Reviewing a minibinder against a bacterial periplasmic binding protein

This site on a bacterial periplasmic binding protein poses a problem of mixed chemistry. It is built mostly from loops, where aromatic and aliphatic side chains lie among histidines, arginines and exposed backbone. A binder has to cover the greasy parts without stranding polar groups away from water. The structures here are predictions, and every verdict on binding is computed from them rather than measured.

Target sequence: MSSLPCRLSDAAASAAAATLLALGGPASAAGVELVDDTGRKLALAAPAQRIVSLAPHVTEMLFAAGAGERVVGAVDYSDYPEAAQRIARVGGYTRIDLEAVAALRPDLVIGWQSGNREGDLARLQALGIPVYLSEPRNLEDVARNLERLGQLAGSEPAAQAAASAFRARREHLAATYSARDKVRVFYQIWDRPLMTVNDHHLIADVIRLCGGANVFGEVAHLTPTIGVEAVLAANPEVIVASGMGEARPEWLDQWSRWPQLEAARRDNLFFIPPELIQRHTPRILDGAARLCGQVETARKRRGGASAALTPPAAPAPARAD

Starting binder, 63 residues with three helices: NIVDYFLKKLYFLMPELDEKQVNEFRKEAKKSSGEISDEEKKEVLKILDEMEERFKEQRKKKK

Co-folded model of the target and the binder:
């Protein structure tokens, strides 16, 4: 009587298991269970196949997560990537065309908690449409949102690759710049009224990544209105503006009226296109790389003799956007 | 075009604006005769009206 373990046909059992896995592929039988950014539970019986996006940055994030083919509806200004321009429109994020959404028969809606109207979101939920609310507030939240969108859409390998690439690029920028001598930064997000960001804003996360110190970081409002006199008193070393597109805004150069202002005196008046810095998407790190380079330029100009020895003419790259 | 970039930038700011700031944007838009076209002004004011509706809804829900 021999109970030889090798009679268990390890090779045959292994071959049969491998054959079943190879022939069937991974089944998506398991549902999706997540908690959205508001703390609400969401359950899907299967990964979503017909997604409606209720914000332009959500659309961009869905494509980055490998779910772009599943986006059947998007709000106005969902213009990136180019493929998003062909997606059916469901109104603006401030006023959703609920009939258009319903007509698309989505199995998932991705909403934007702070951007969408509560009434529109509530009506979609009352129709029995699953709604995932997204609210990224910092750079890590962008990576986390990519992962969660991948889980919802069943595009996890692509989403995890995108999240890993985002985190790696963020870490590279932090390793290069975040421990460098602090540079005092004023970020001008709007001209009239004159507006900036506080330290809870995503842009402040980018400033910190670059070894910058936000001169209005402790103001209570997220995007406070401030006076010119407050900027002069703060005397930032760097002024960064997001313009009205790809062009440097004319009002940025008006700071040169105050030659005592360090940013004006040292020609540290910089521009970043708003799509690279004001969206909660992976492109924020393109804006971050630019900001870090601009802050580094200001450090070199603070060094005085070194910056003065190279032609001060390097201001063309700082201005020539 | 410049109008599209202005409106896109305003759309990204809107969730971060308070009612006082929306009133300031409305004042500035009304002053801007000659700096922006009448059509651009109409679009800006439409966006600001949508934001005012959000504030009304928020006040209504708190009651």
């Amino acid at each position: 009587m021999s109970s030889l373990p090798c009679r268990l046909s390890d090779a045959a059992a292994s071959a049969a298991a491998a054959t079943l896995l190879a022939l069937g592929g991974p089944a998506s039988a398991a549902g999706v269970e997540l908690v959205d950014d508001t703390g609400r539970k969401l359950a899907l019986a299967a990964p979503a196949q017909r997604i409606v996006s209720l914000a332009p940055h959500v659309t961009e994030m869905l494509f980055a997560a490998g779910a772009g083919e599943r986006v059947v509806g998007a709000v106005d200004y969902s213009d990136y990537p180019e493929a998003a321009q062909r997606i059916a429109r469901v109104g603006g994020y401030t006023r959703i065309d609920l009939e258009a959404v319903a007509a698309l028969r989505p199995d998932l809606v991705i909403g934007w908690q702070s951007g969408n109207r509560e009434g529109d979101l509530a009506r979609l939920q009352a129709l029995g449409i699953p709604v995932y609310l997204s609210e990224p507030r910092n750079l890590e939240d962008v990576a986390r949102n990519l992962e969660r969108l991948g889980q919802l859409a069943g595009s996890e390998p692509a989403a995890q690759a995108a999240a890993s690439a985002f985190r790696a690029r963020r870490e590279h920028l932090a390793a290069t710049y975040s421990a460098r001598d602090k540079v005092r930064v004023f970020y001008q997000i709007w001209d009239r009224p004159l507006m900036t960001v506080n330290d809870h804003h995503l842009i402040a996360d980018v400033i910190r990544l670059c070894g910058g110190a936000n001169v209005f970081g402790e103001v209570a409002h997220l995007t406070p209105t401030i006076g010119v006199e407050a900027v002069l008193a703060a005397n930032p070393e760097v002024i960064v503006a997001s313009g009205m597109g790809e062009a440097r805004p004319e009002w940025l150069d008006q700071w040169s009226r105050w030659p005592q202002l360090e940013a004006a005196r040292r020609d540290n008046l910089f521009f970043i296109p708003p799509e690279l810095i004001q969206r909660h998407t992976p492109r924020i790190l393109d804006g971050a790389a630019r900001l870090c380079g601009q802050v580094e330029t200001a450090r070199k100009r603070r060094g005085g003799a070194s910056a003065a020895l190279t032609p001060p003419a390097a201001p063309a790259p700082a201005r020539a956007d | 075009n410049i109008v599209d970039y202005f409106l896109k930038k305003l759309y990204f700011l809107m969730p971060e604006l308070d009612e006082k700031q929306v009133n300031e944007f409305r004042k500035e838009a009304k002053k801007s005769s000659g700096e922006i076209s009448d059509e651009e002004k109409k679009e800006v004011l439409k966006i600001l009206d949508e934001m005012e509706e959000r504030f009304k809804e928020q006040r209504k829900k708190k009651k």

In each round, the swapped residues belong to the binder and the partners they touch belong to the target. Each variant is made from, and compared with, the incumbent, the best design so far.

1. Y11Q/Q21P/E57W. Tyr11 in helix 1 rests on target Tyr77 and Tyr93, Gln21 in helix 2 hydrogen-bonds to Thr225 and the Thr223 backbone, and Glu57 in helix 3 pairs with Arg117. The calculation strongly disfavors the variant. Gln11 keeps Tyr93 but leaves Tyr77, Pro21 meets Met195, and Trp57 lies against Glu118. The lost hydrogen bonds and salt bridge probably hurt, and proline may strain its helix.

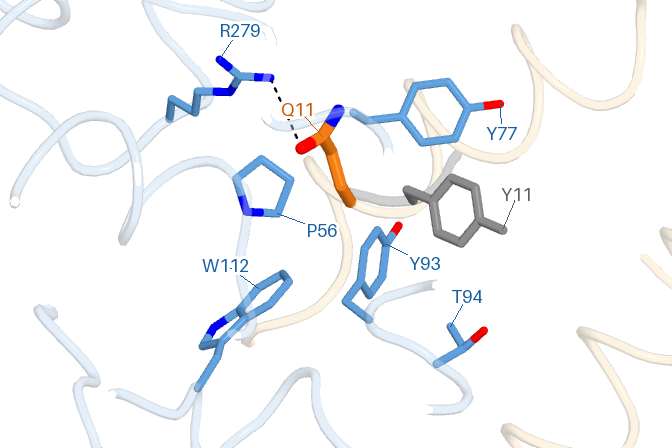
Y11Q, with the old side chain gray, the new one orange, and target residues including Tyr77, Tyr93 and Trp112 blue. Only one of the repeated predictions is pictured each time, with dashes for its possible hydrogen bonds; the text goes by what most predictions agree on, which may be fewer bonds.

2. K8A/E28Y/R54F. Lys8 in helix 1 touches target Tyr77 and pairs with Asp79, Glu28 in helix 2 meets Arg192, and Arg54 in helix 3 bonds to the Ser114 backbone beside Arg117. This set is heavily disfavored. The binder shifts, with Ala8 grazing Arg279, Tyr28 on Trp190, and Phe54 on Gly115 and Arg117. Removing several polar anchors together may explain the movement.

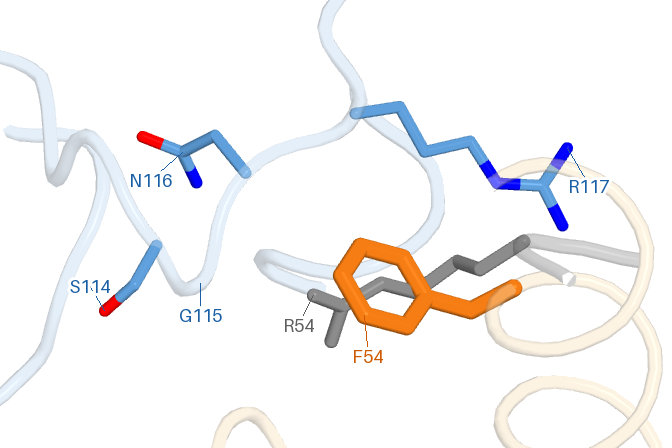
R54F beside target Ser114, Gly115, Asn116 and Arg117.

3. F12M/P15E/Q21E. In helix 1, Phe12 contacts target Pro56 and Arg279, and Pro15 nestles among Tyr93, Trp112, Ser114 and Gly115. Gln21 bonds to Thr223 and Thr225. The result is disfavored by a wide margin. No reliable pose emerges, so contacts cannot explain it, although a charge in Pro15's snug, uncharged niche is a plausible liability.

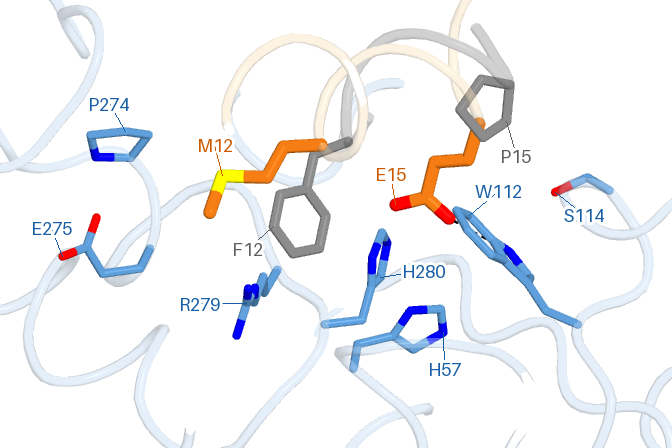
F12M/P15E with target residues including Trp112, Ser114 and Arg279.

4. Y11L/E16F/E50R. Tyr11 lies on target Tyr77 and Tyr93, Glu16 at the end of helix 1 hydrogen-bonds with His201 and Thr223, and Glu50 in helix 3 bonds to Thr94. The calculation is essentially indifferent, and the incumbent stays. Leu11 keeps the tyrosine's partners, Phe16 finds Trp112, Ser114 and Leu222, and Arg50 approaches the like-charged Arg95. New nonpolar contact may offset the lost bonds and the repulsion.

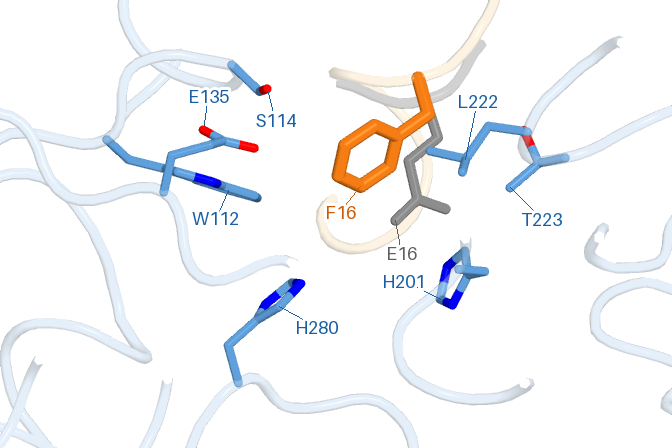
E16F among target Trp112, Ser114, His201, Leu222 and Thr223.

5. F12Y/P15F/D18M. Phe12 sits against target Pro56 and Arg279, Pro15 occupies the niche by Trp112, and Asp18, in the loop after helix 1, hydrogen-bonds to His221. These swaps are strongly disfavored. The binder cannot be placed with confidence, leaving the cause open. Phenylalanine may be too large for the proline's place, and methionine cannot reproduce aspartate's polar contact.

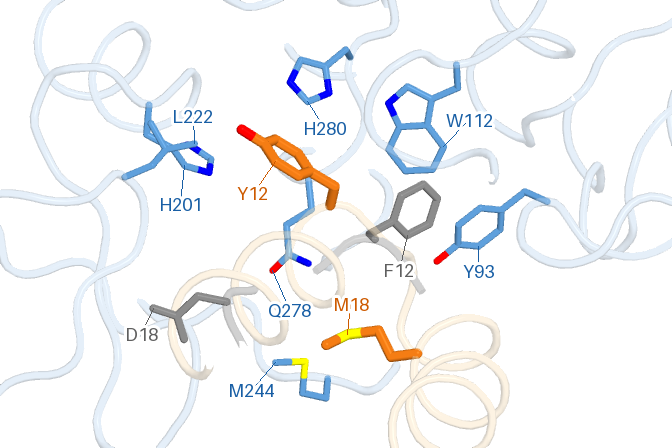
F12Y/D18M with target residues including Tyr93, Trp112, His201 and Leu222.

6. K9F/Q58K. Lys9 in helix 1 leans on target Trp190 and hydrogen-bonds to the backbone of Ile189, Ser242 and Gly243. Gln58 in helix 3 has no steady partner. The calculation favors the pair, and both swaps enter the incumbent. Phe9 settles against Ile189, Trp190 and Met195, where a ring probably costs less to bury than a charged amine. Nearby, binder Asp4 gains a bond to target Tyr77, while binder Lys8 loses its salt bridge. Lys58 makes no steady contact either, so Phe9 is the likelier contributor, though it is not tested alone.

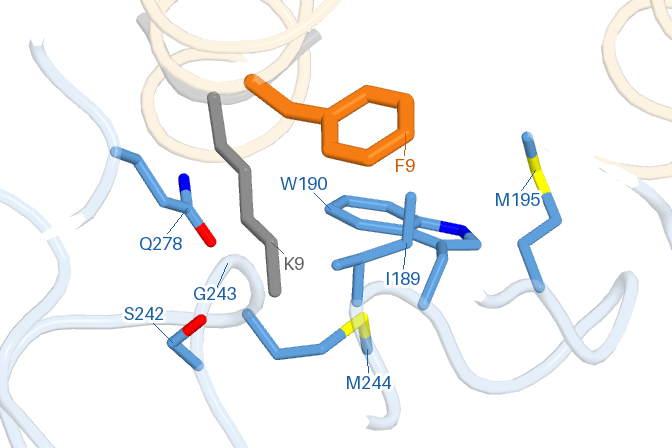
K9F beside target Ile189, Trp190, Met195, Ser242 and Gly243.

7. F25H/R54F. Phe25 in helix 2 covers target Trp190, Pro193 and Met195, while Arg54 touches Arg117 and bonds to the backbone of Ser114 and Gly115. Against the new incumbent, this variant is sharply disfavored. His25 loses Met195, and Phe54 rests on Gly115 and Arg117 without the hydrogen bonds. A smaller, more polar ring at position 25 likely suits that greasy patch poorly, but either swap could contribute.

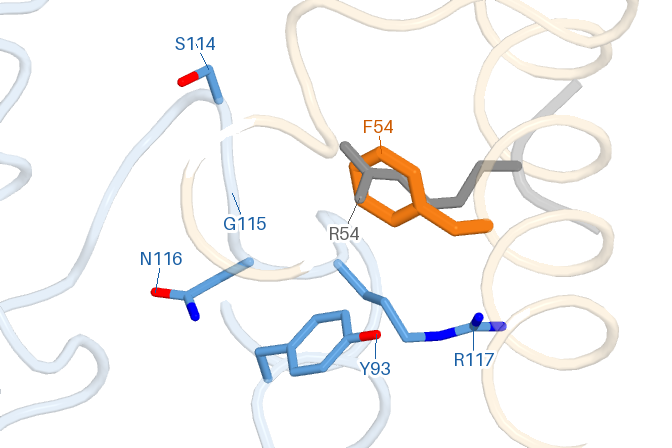
R54F with target Tyr93, Ser114, Gly115 and Arg117.

8. Y11R/L13K/E24R. Tyr11 spans a surface including target Pro56, Tyr77 and Tyr93. Leu13, also in helix 1, sits among Ile189, His201 and Gln278, and Glu24 in helix 2 touches Pro193. The calculation disfavors this combination by a large margin. The pose moves: Arg11 pairs with Glu246 and Lys13 with Glu135, while Arg24 stays on Pro193. The new salt bridges apparently cannot repay the loss of leucine from its pocket and the disturbed packing of helix 1.

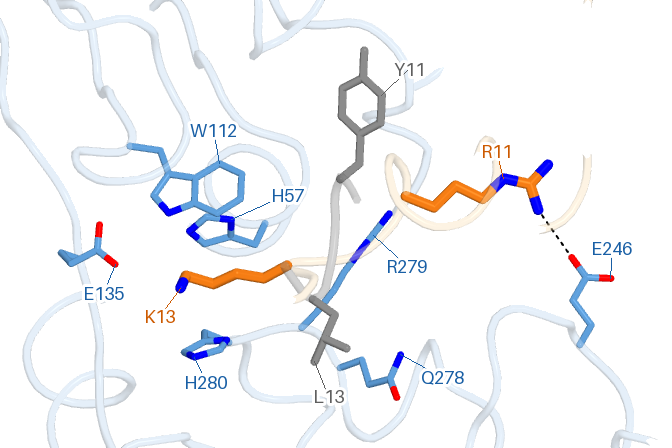
Y11R/L13K with target residues including Trp112, Glu135, Glu246 and Gln278.

9. F9Y/E50D. Phe9 lies on target Ile189, Trp190 and Met195, and Glu50 touches Thr94 and pairs with Arg95. The swaps are disfavored. Asp50 retains the salt bridge and bonds to Thr94, but Tyr9 moves to Met244 and Pro274, hydrogen-bonding to the Gly245 backbone. The hydroxyl's need for a partner may draw the ring off its hydrophobic seat.

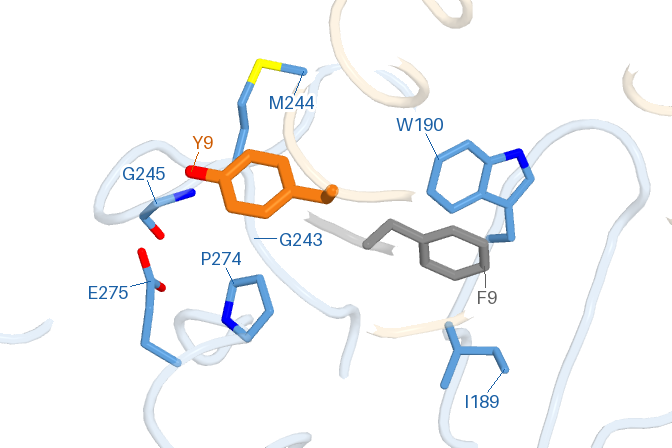
F9Y among target Ile189, Trp190, Met244, Gly245 and Pro274.

10. L7V/K8Q/E28T. Leu7 and Lys8 in helix 1 both touch target Tyr77, and Glu28 forms a salt bridge with Arg192. This variant comes out strongly disfavored. Val7 keeps Tyr77, but Gln8 only brushes Asp79 and Arg279, and Thr28 hardly reaches Arg192. The missing ion pair is a likely cost, and the beta-branched valine and threonine may also weaken their helices.

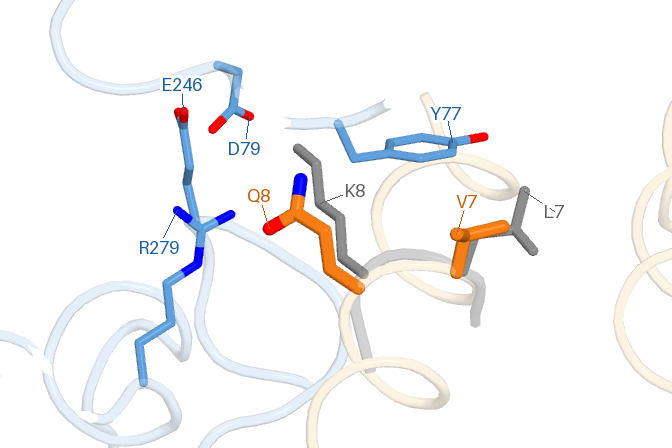
L7V/K8Q near target Tyr77, Asp79 and Arg279.

11. Y5L/F6M/F25Y. Early in helix 1, Tyr5 covers target Met244 and Gly245, and Phe6 meets Trp190. Phe25 spans Trp190, Pro193 and Met195. The calculation heavily disfavors the change. Leu5 retains only Met244, Met6 leaves Trp190 and skims Met244, and Tyr25 keeps only Trp190. Thinner hydrophobic cover around the tryptophan is the probable reason.

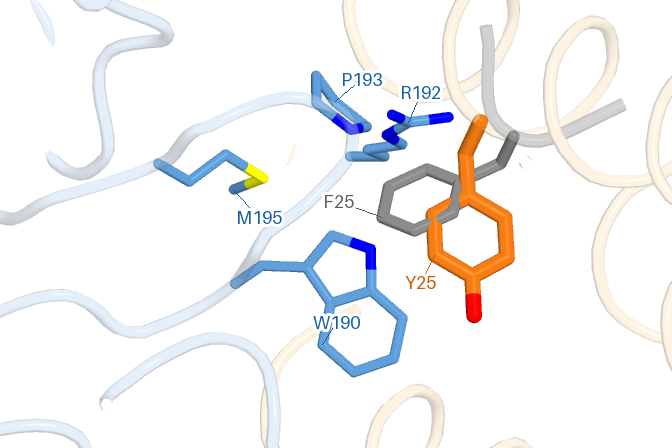
F25Y beside target Trp190, Arg192, Pro193 and Met195.

12. L13M/E57M. Leu13 contacts target Ile189, His201 and Gln278, and Glu57 pairs with Arg117. Relative to the incumbent, the pair is disfavored. Met13 makes only glancing contact with the pocket, and Met57 has no steady partner. Looser packing by a flexible chain and the lost salt bridge could each account for the decline.

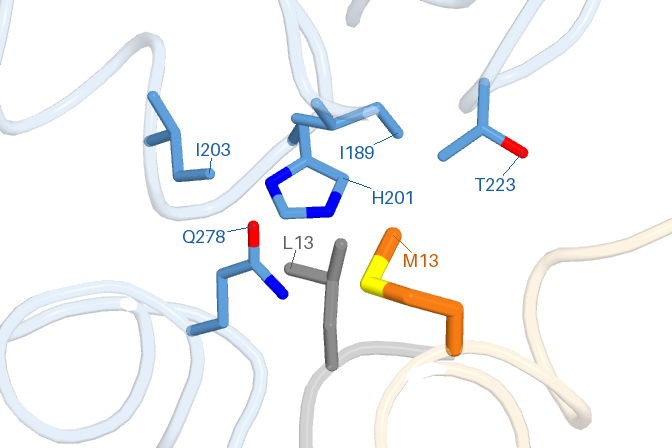
L13M among target Ile189, His201, Ile203, Thr223 and Gln278.

13. F9Y/L17V/E28M. Phe9 rests on target Ile189, Trp190 and Met195, loop residue Leu17 grazes Met195 and His221, and Glu28 pairs with Arg192. The calculation disfavors this set. Tyr9 stays on Ile189 and Trp190 and bonds to their backbone, but again lacks Met195. Val17 remains peripheral, and Met28 touches Arg192 without an ion pair. The added hydrogen bonds seem not to cover these losses.

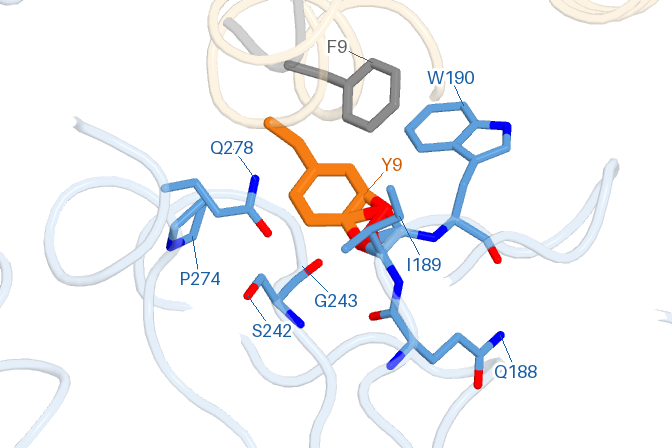
F9Y with target Ile189, Trp190, Pro274 and Gln278.

14. L10K/F12I/Q21K. Leu10 in helix 1 touches target Tyr93, Phe12 meets Pro56, Tyr77 and Arg279, and Gln21 bonds to Thr223 and Thr225. The variant is strongly disfavored. Its placement is too uncertain for contacts to supply a reason. Every replacement of Phe12 so far has ended this way, which suggests the ring matters, although other swaps always accompany it.

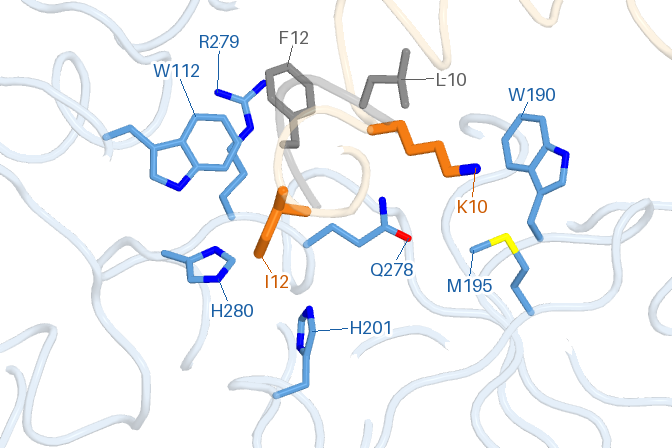
L10K/F12I laid onto the incumbent's pose, with target residues including Trp112, Trp190, His201 and Arg279.

15. Y11D/L13F/R54F. Tyr11 contacts target Pro56, Asp76, Tyr77, Gly92 and Tyr93, Leu13 sits among Ile189, His201 and Gln278, and Arg54 bonds to the backbone of Ser114 and Gly115. This combination is favored by the calculation, and all three swaps carry forward. Phe13 keeps the leucine's partners and adds Ile203 and Thr223, while neighboring Phe12 gains target His201, Leu202 and Ile203. Asp11 barely engages, and Phe54 lies on Thr94, Gly115 and Arg117. A better-filled pocket plausibly outweighs the lost tyrosine contacts. No swap is isolated, however, and R54F also appears in two strongly disfavored variants.

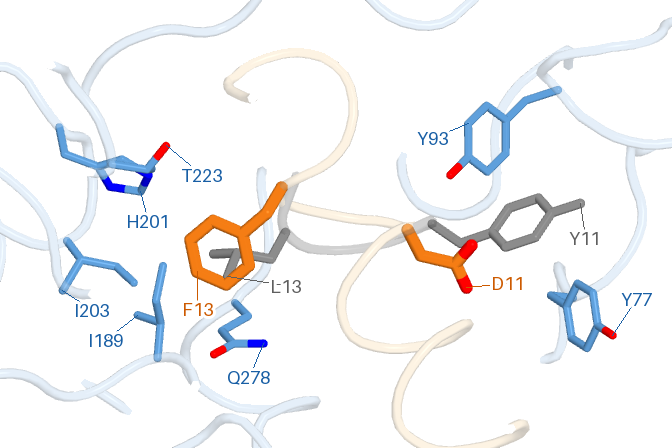
Y11D/L13F with target Tyr77, Tyr93, Ile189, His201 and Ile203.

16. F13Y/L17M/E24F. Phe13 fills the pocket around target Ile189 and Ile203, Leu17 brushes Met195 and Thr223, and Glu24 touches Pro193 and hydrogen-bonds to Thr225. The calculation strongly disfavors the result. Tyr13 keeps the pocket and adds a bond to Gln278, Met17 stays marginal, and Phe24 trades Thr225 for Arg192. The contacts do not readily explain so large a drop, though burying a hydroxyl or losing the Thr225 bond may contribute.

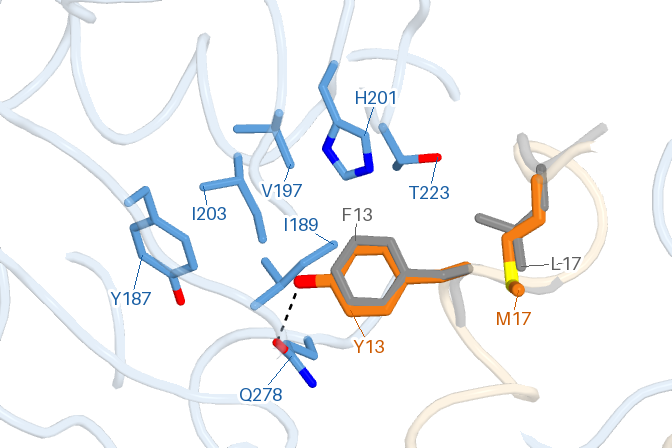
F13Y/L17M among target Ile189, His201, Ile203, Thr223 and Gln278.

The best design overall comes from round 15 and carries K9F/Y11D/L13F/R54F/Q58K. It is favored over the start, and its interface is predicted with confidence.

Final sequence: NIVDYFLKFLDFFMPELDEKQVNEFRKEAKKSSGEISDEEKKEVLKILDEMEEFFKEKRKKKK

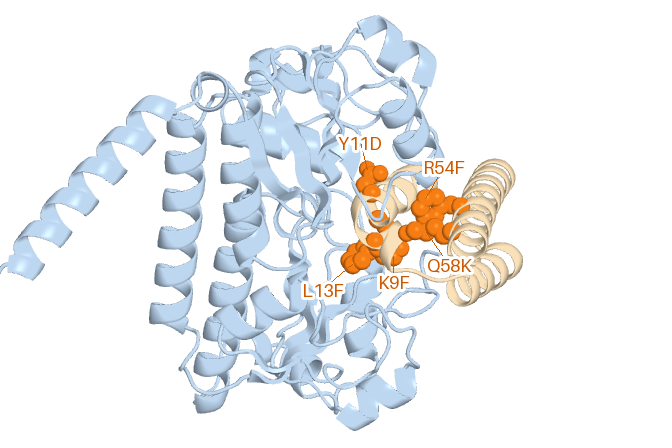
The final complex, with the target pale blue, the binder pale orange, and side chains that differ from the start as orange spheres.

For this target, the predictions favor a core of phenylalanines. Binder Phe6, Phe9 and Phe25 gather around target Trp190, with the latter two also covering Met195. Binder Phe12 and Phe13 fill the region around target His201, Ile203 and Gln278, and the compact Pro15 fits against target Trp112.

Around that core, the favored design keeps matched polar groups. Binder Glu16, Asp18, Gln21 and Glu24 hydrogen-bond along target His201, His221, Thr223 and Thr225, while binder Glu28, Glu53 and Glu57 face target Arg192, Arg95 and Arg117, respectively. Binder positions 11 and 16 appear to allow some change, and phenylalanine at 54 is favored in only one combination.

The predictions argue against adding hydroxyls or charges to the core, replacing its residues with smaller or more flexible ones, and removing the acids that face the target's arginines. New hydrogen bonds or salt bridges do not rescue the variants that give up core packing. Because every round combines swaps, these preferences for individual positions remain inferences.